Engineer: A phenylalanine juts from a helix in the middle of this site on FtsE, the bacterial cell division ATP-binding protein. The binder facing it is a 72-residue minibinder.

Target sequence: MSFSDEPIVSIRNANIFQDHATVLSEITFDIGKGEFLYLVGRTGSGKSSLLKTLYGDLPLRLGDIKVVGYDIRGIKSSDVPYLRRKIGIIFQDFELFYDRSVAENLYFVMKATGWKEKSKMKSRLAEVLMRVGLGSVSSKMPHQLSGGEQQRVVIARALINEPQILFADEPTGNLDPEVSDGIMKLFLEINKSGTSVVMATHNHHLLQKFPARVIKCEGGKIKDSTKENFELTGLF

Starting binder: MKKLEEILKILRPYFSKKQLKIIKDVLEDGIFSGSFKALREKFYEHSDVFADLEGDIEFFEEIFEELKEEEQ

Predicted structure:
Amino acid sequence: MSFSDEPIVSIRNANIFQDHATVLSEITFDIGKGEFLYLVGRTGSGKSSLLKTLYGDLPLRLGDIKVVGYDIRGIKSSDVPYLRRKIGIIFQDFELFYDRSVAENLYFVMKATGWKEKSKMKSRLAEVLMRVGLGSVSSKMPHQLSGGEQQRVVIARALINEPQILFADEPTGNLDPEVSDGIMKLFLEINKSGTSVVMATHNHHLLQKFPARVIKCEGGKIKDSTKENFELTGLF
Amino acid sequence: MKKLEEILKILRPYFSKKQLKIIKDVLEDGIFSGSFKALREKFYEHSDVFADLEGDIEFFEEIFEELKEEEQ
């Protein structure tokens, strides 16, 4: 067996808890390096709880999960920041400081994650903004940006530390359909460059327009589109 | 304190919930008392929770000074 072939996320017989209840039980699947997949299911199906378990916000009590080389069940609080620097997390709501510029927003995160050299920080700022198609907004305030541009800044922020995988929880939920398509194309470009992407969504339009592997959370279990024929409309 | 809450929300992708709770409690106590020296001691009480304790303290000292200036 070659370690170079290891999945970027490995889940084995894991139970996912939310508060006082198991929301997914005995789940097993892998996410490959460079893979793009959707995580789908109704509200309360365990999508967000699964994501939170993968990035260390919810404890894993039963089963085994490895994410980017970290054993999630045994992870210490002091290790979580190092896990979090190898992943990017994107939420539905824009969480930007509106009292400072785009550049200052990104510099804040660089400082919070251990960057110290100003010249390297300035170069990285330019690089991540260019990757999201925003080459001349660094001095602008967030209120001067459209919702789509603000989401691109949030994505650039998630790319700062060169993550191996992005976890996006309803990343287009606050955007109109045409803007959402543009953001999806950006995620696909990031994925083509080698970054794995997991996108939790219930936006049926995205699944139809941008087909990819689907993990469906339903009935306390998961279904994997690579192991089963897709049920025709069970996603609705 | 609204500004601290904004900072903690933006830091959610990078710190654990346990770390953010401690950061919140320590910074709130420091703003109330007006002293970062006491804050540093409280961070050291949680040395087993933070990966780069001195680096984290340096970053949050900058945050404390920013929050303190806004209180004036």

How do they fit together?

Analyst: All structures and outcomes here are computed predictions, not measurements. That phenylalanine is target F108, surrounded by I10 and L11 from binder helix 1 and F59 and I63 from helix 4. Helix 1 also lies against target F97, F91 and V109, while salt bridges reach target E95, D99, R100 and K116. This design is the first baseline, and a candidate replaces the baseline only by improving on it.

Engineer: What happens with K9R in helix 1 and I31V in helix 2?

Analyst: Predicted binding is essentially unchanged, so neither is kept. Binder K9 only grazes target E95, whereas arginine rests against it and forms a salt bridge. Binder R12 loses its own bridge to E95, however, so one pairing may simply replace another. Position 31 makes no lasting target contact either way.

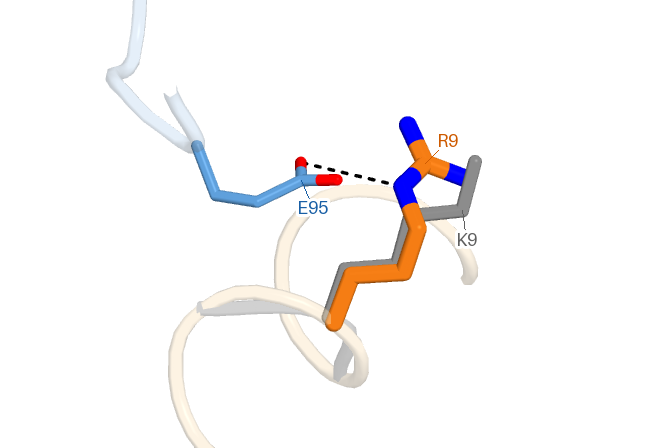
K9R beside target E95, with the old side chain gray, the new one orange and the target blue. Dashes in these pictures mark polar contacts in a single prediction; a bond that most other predictions lack is treated as absent in the text.

Engineer: And E62Q, in helix 4?

Analyst: It is predicted to leave binding about the same, and the baseline stays. Glutamate and glutamine both just brush target K111, so the charge appears to contribute little in this design.

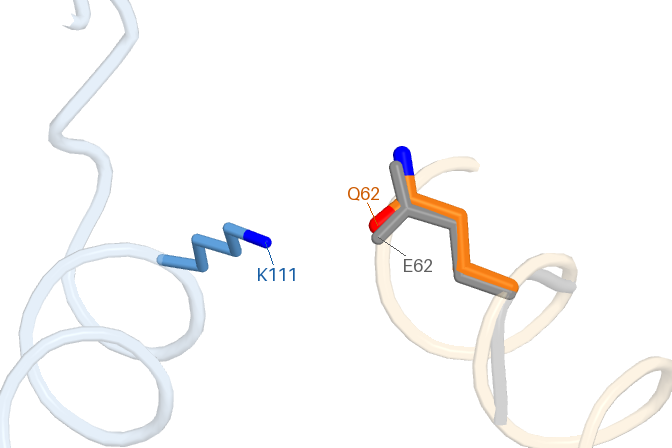
E62Q beside target K111.

Engineer: Suppose a candidate combines K3R and I10V in helix 1 with A51P in the loop after helix 3.

Analyst: That is predicted to strengthen binding, and all three enter the baseline. Binder R3 keeps the salt bridge to target D99 and adds packing against F97. The smaller V10 holds target F97 and F108 but gives up E95 and L96. Binder P51 adds target P81 to the existing Y82 contact and may stiffen the loop, although binder V49 loses its backbone hydrogen bond with target S78. No single mutation can take the credit.

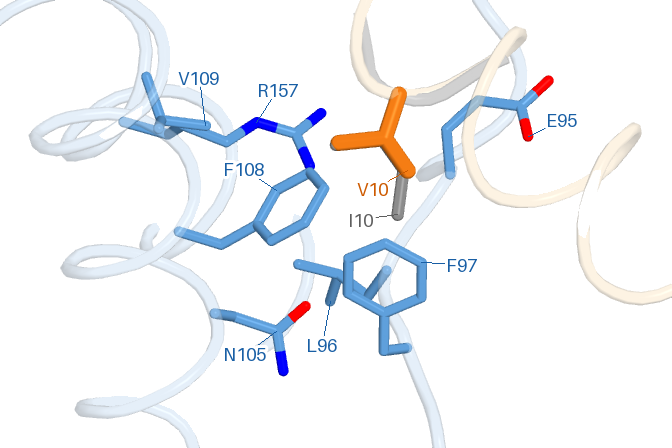
I10V among target residues including E95, L96, F97 and F108.

Engineer: What about D52N in that loop, with F59Y and E62Q in helix 4?

Analyst: Together they are predicted to weaken binding and are dropped. Binder N52 loses a faint contact with target Y82. Binder Y59 still meets target K111 and A112, but exchanges packing on F108 for a hydrogen bond to its backbone. In this baseline, binder E62 forms a salt bridge with target K111, which glutamine loses. Giving up aromatic packing is a plausible cost, but the effects cannot be separated.

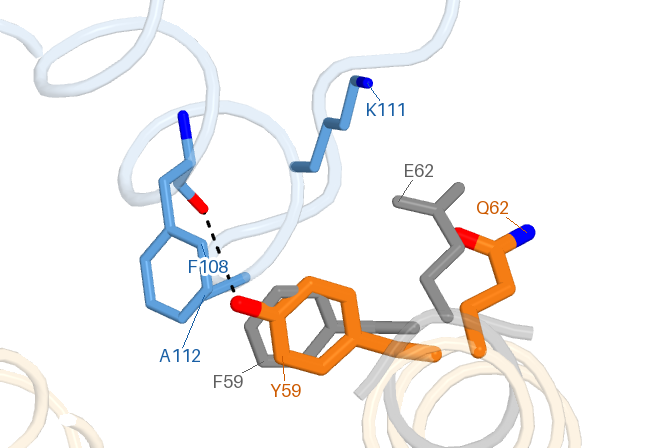
F59Y and E62Q with target F108, K111 and A112.

Engineer: How does Y14R, at the end of helix 1, fare?

Analyst: It is predicted to weaken binding greatly, so tyrosine stays. The ring lies against target V109 and T113. Arginine retains T113, loses V109 and brings a positive charge close to target R85. Lost hydrophobic contact and charge repulsion probably both contribute.

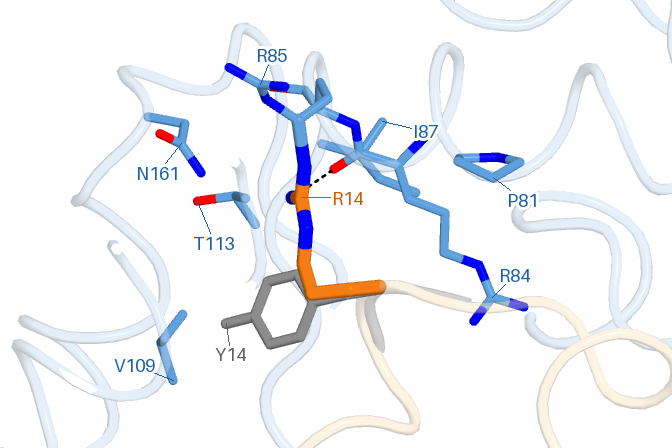
Y14R among target residues including R85, V109 and T113.

Engineer: Take R3K and E6R in helix 1, plus G55K in helix 4.

Analyst: No real change in binding is predicted, and the baseline holds. Binder K3 keeps the bridge to target D99 but loses F97. Binder R6 stays against target F97 and adds a bridge to E95, while K55 lies along target K116, which glycine hardly reaches. The gains and the loss may offset each other.

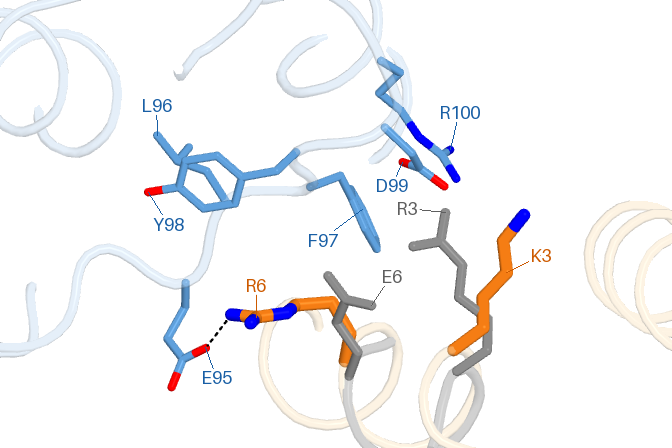
E6R and R3K near target E95, F97, D99 and R100.

Engineer: What does R3Y do on its own?

Analyst: This mutation is predicted to weaken binding, so R3 remains. Tyrosine keeps the packing against target F97 and hydrogen-bonds to R100, but cannot form the salt bridge to D99. Binder E62 and E66 also lose their bridges to target K111 and R100. Since lysine and arginine both pair with D99, a positive charge seems to suit this position.

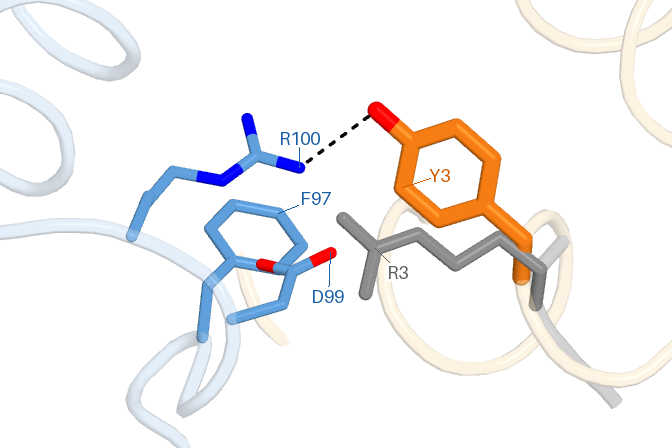
R3Y with target F97, D99 and R100.

Engineer: And V49L, in helix 3?

Analyst: Binding is expected to stay about level, so it is not adopted. Valine skims target S77 and S78, and the longer leucine settles against S77, while binder E62 loses its bridge to target K111. A hydrophobic side chain probably has little to gain from a small polar serine.

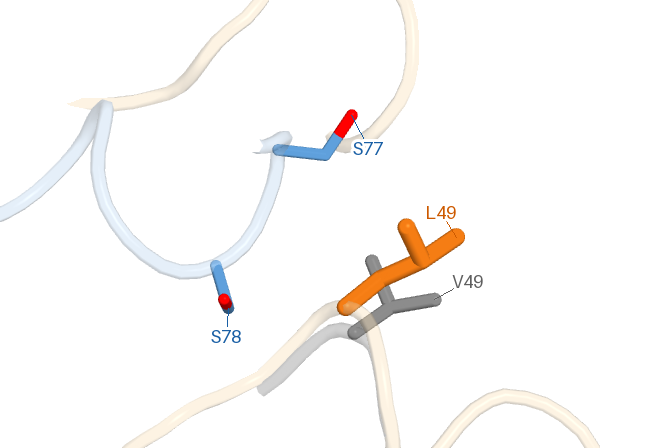
V49L beside target S77 and S78.

Engineer: How about E6Q in helix 1, K17R in helix 2 and G55Y in helix 4?

Analyst: The candidate roughly matches the baseline in predicted binding and is set aside. Binder Q6 keeps the contact with target F97, and R17 adds a hydrogen bond to the backbone of target D57. Binder Y55 reaches much farther than glycine, touching target G114 and K116 and hydrogen-bonding to the backbone of K111 and W115. Meanwhile binder E58 and E62 lose their bridges to target K116 and K111, which may cancel those gains.

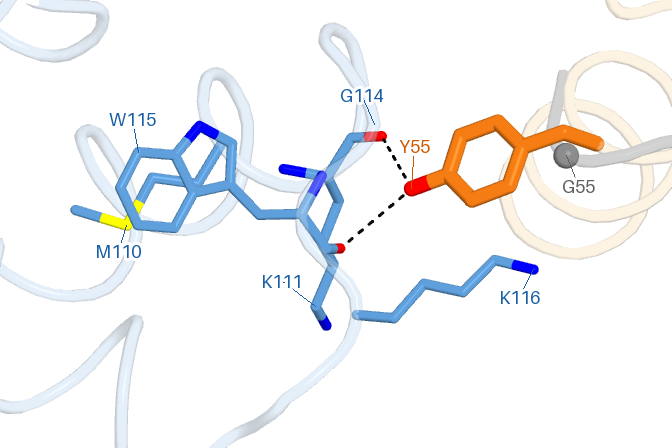
G55Y near target K111, G114, W115 and K116.

Engineer: What follows from Q19D, in helix 2?

Analyst: The swap is predicted to weaken binding, and glutamine is retained. Binder Q19 rests on target P81, whereas the shorter, charged aspartate only grazes target S77. Elsewhere, binder K17 trades packing on target D57 for a backbone hydrogen bond, and binder D52 replaces E58 as the partner of target K116. Losing the reach to P81 is a likely cost.

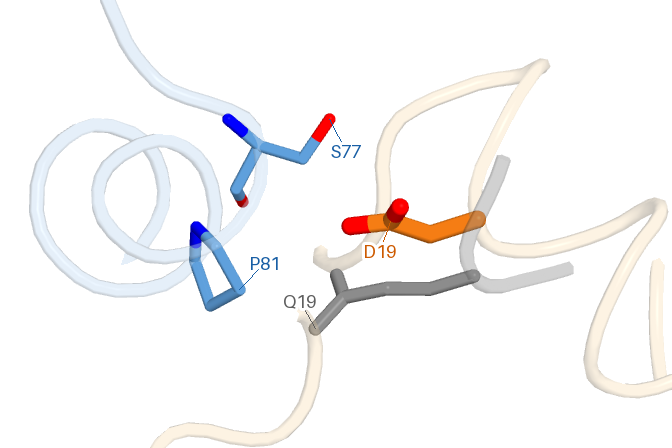
Q19D with target S77 and P81.

Engineer: Consider F43M in helix 3 together with I63A in helix 4.

Analyst: The pair is predicted to weaken binding, so neither carries forward. Alanine is too short to keep the contact that binder I63 makes with target F108. Position 43 has no stable target contact before or after, though it could affect the binder's own fold. Either mutation might be responsible.

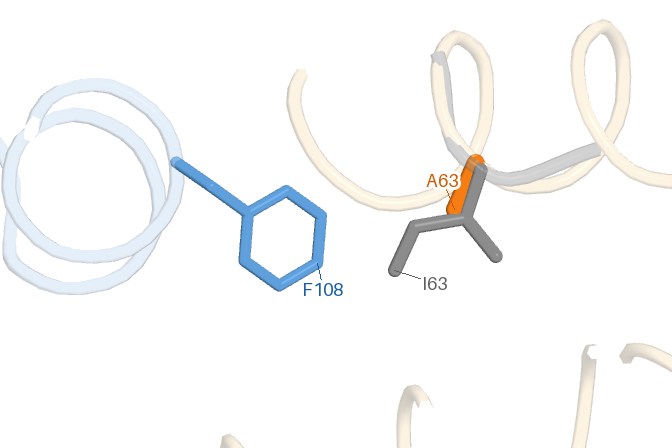
I63A beside target F108.

Engineer: What about E58Q, in helix 4?

Analyst: Computed binding hardly moves, and the baseline stands. Glutamine gives up the salt bridge to target K116, and binder E6 slips off target F97. That bridge seems dispensable, perhaps because water competes well for both charges.

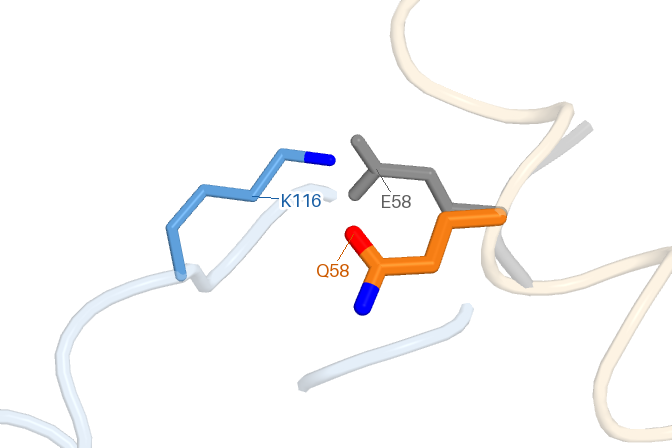
E58Q beside target K116.

Engineer: And E6I with L11P, both in helix 1?

Analyst: They are predicted to weaken binding sharply and are discarded. Binder I6 keeps only a trace of the contact with target F97, and binder K9 loses its packing against target E95. Binder P11 still touches target F108, as leucine does. These small shifts hardly explain so large a loss. Proline lacks the amide hydrogen that a helix needs and may distort this one, though it is not tested alone.

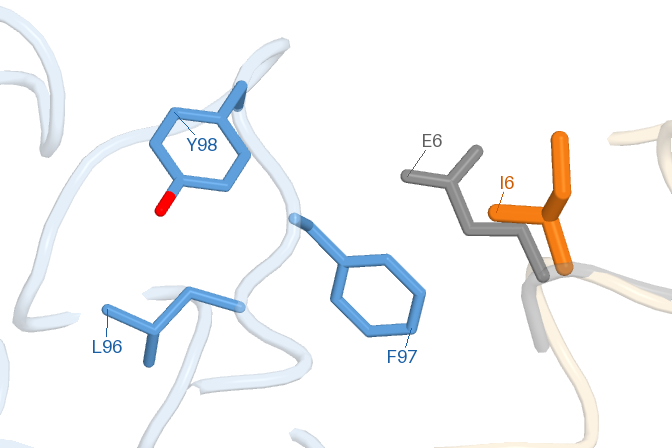
E6I with target L96, F97 and Y98.

Engineer: Another candidate has L11V and Y14R in helix 1, with Q19M in helix 2.

Analyst: Far weaker binding is predicted, leaving the baseline in place. Binder V11 and M19 preserve the contacts with target F108 and P81, respectively, though binder E6 leaves target F97. Binder R14 touches target A112 and T113 and hydrogen-bonds to the A112 backbone, yet again loses V109 and sits near R85. Given its effect alone, Y14R is probably the main cause, which leaves the other two mutations hard to judge.

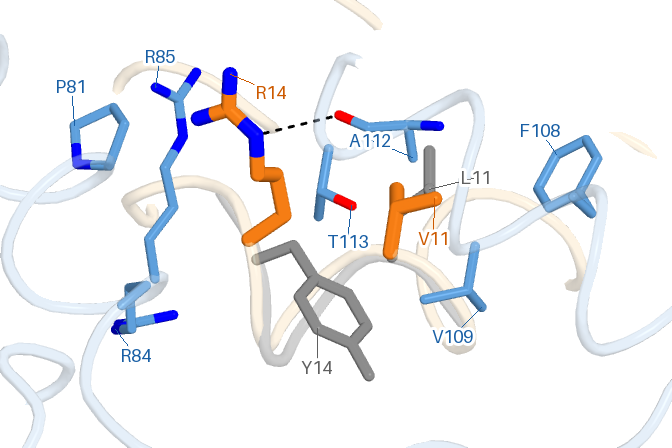
Y14R and L11V near target R85, F108, V109, A112 and T113.

Engineer: How does P13L, near the end of helix 1, turn out?

Analyst: It is predicted to strengthen binding and joins the baseline. Leucine lies against target I89 and F91, as proline does, although this position loses its backbone hydrogen bond to target R84. Binder S16 and Q19 gain hydrogen bonds to target S77, while binder E6 comes off target F97. Leucine may fill the hydrophobic patch better, or let the helix end and the following loop settle more comfortably.

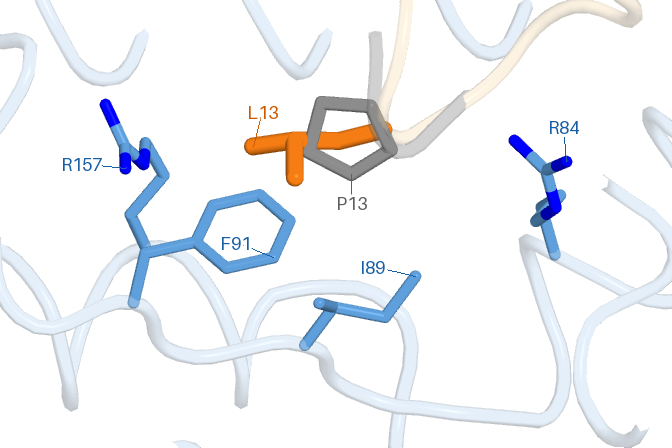
P13L with target R84, I89, F91 and R157.

Engineer: What about I7F in helix 1 with V49E in helix 3?

Analyst: This pair is predicted to strengthen binding, so both are carried forward. Binder F7 keeps isoleucine's contacts with target F97 and F108 and also reaches R100, a setting that should suit an aromatic ring. Binder E49 turns a marginal contact with target S77 into a hydrogen bond, as binder Q19 loses its own bond there. Binder E6 returns to target F97, and binder E66 no longer sits near the like charge of target D99. The benefit could come from either mutation or both.

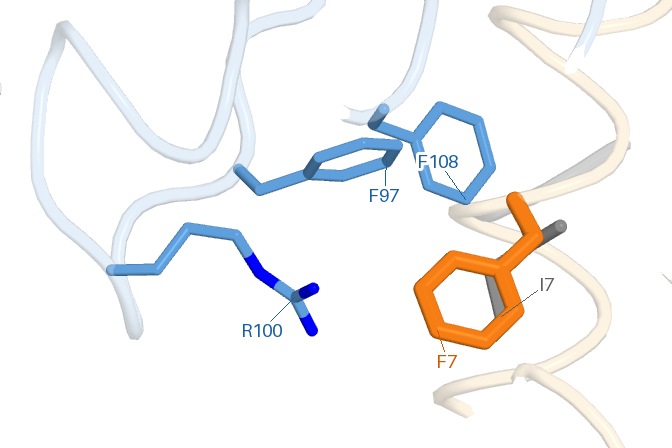
I7F with target F97, R100 and F108.

Engineer: Suppose F7I comes with S47R in helix 3 and I63A in helix 4.

Analyst: That combination is predicted to weaken binding and is not kept. Binder I7 retains target F97 and F108 but loses R100. Binder A63 gives up what is now only a light touch on target F108, and position 47 has no lasting target contact either way. The result fits a useful role for F7, but I63A also appears in an earlier losing candidate, so the cause stays uncertain.

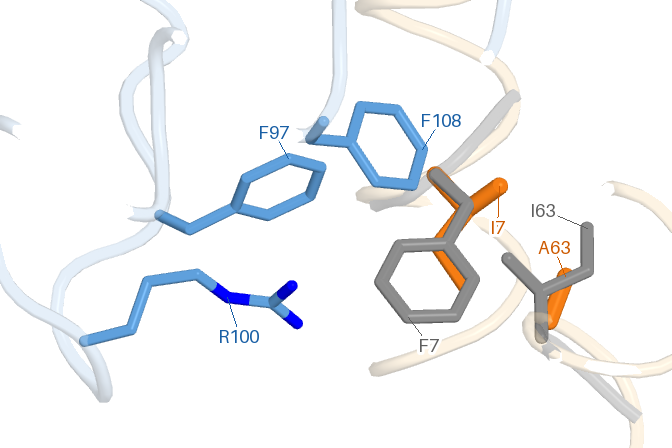
F7I and I63A with target F97, R100 and F108.

Engineer: And K9R in helix 1, Y44R in helix 3 and E66D in helix 4?

Analyst: Predicted binding is much the same, so the baseline is unchanged. Binder R9 again turns a glancing contact with target E95 into a salt bridge, without evident benefit. Neither residue at position 44 engages the target steadily, and binder D66 preserves the bridge to target R100 despite its shorter reach.

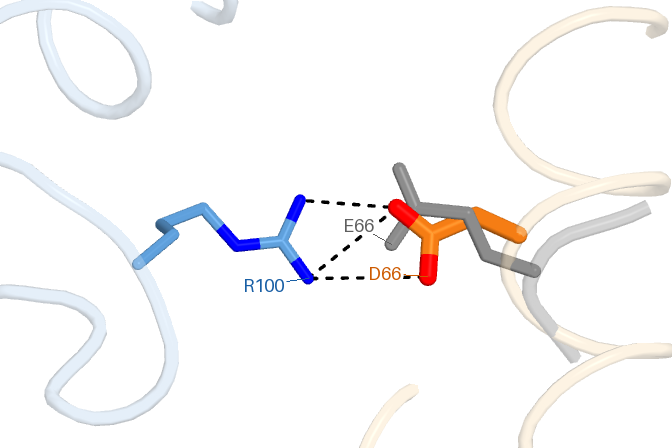
E66D beside target R100.

Engineer: Which design comes out best overall?

Analyst: The one carrying K3R, I7F, I10V, P13L, V49E and A51P. It is predicted to bind far more strongly than the starting design, and its interface is modelled with confidence.

Final binder: MKRLEEFLKVLRLYFSKKQLKIIKDVLEDGIFSGSFKALREKFYEHSDEFPDLEGDIEFFEEIFEELKEEEQ

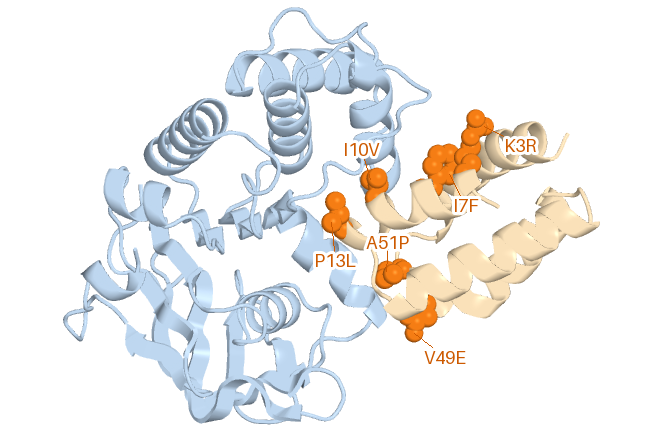
The final complex, with the target pale blue, the binder pale orange and side chains that differ from the start as orange spheres.

Engineer: So what does this target want from a binder?

Analyst: The predictions favor a hydrophobic face on helix 1. Binder F7 and V10 cover target F97 and F108, with L11 and helix 4's F59 also against F108. Binder L13 meets target I89 and F91, and binder Y14 meets target V109 and T113. Single mutations support leucine over proline at 13 and tyrosine over arginine at 14, whereas F7, V10, E49 and P51 have support only in combinations.

Around that core, they favor a positive side chain at binder position 3 for target D99, and enough length at 19 to reach target P81. Hydrogen bonding to target S77 accompanies gains, while extra salt bridges to target E95 bring no clear benefit. They argue against arginine at 14 near target R85, tyrosine at 3 and aspartate at 19, and less certainly against proline at 11, tyrosine at 59 and alanine at 63.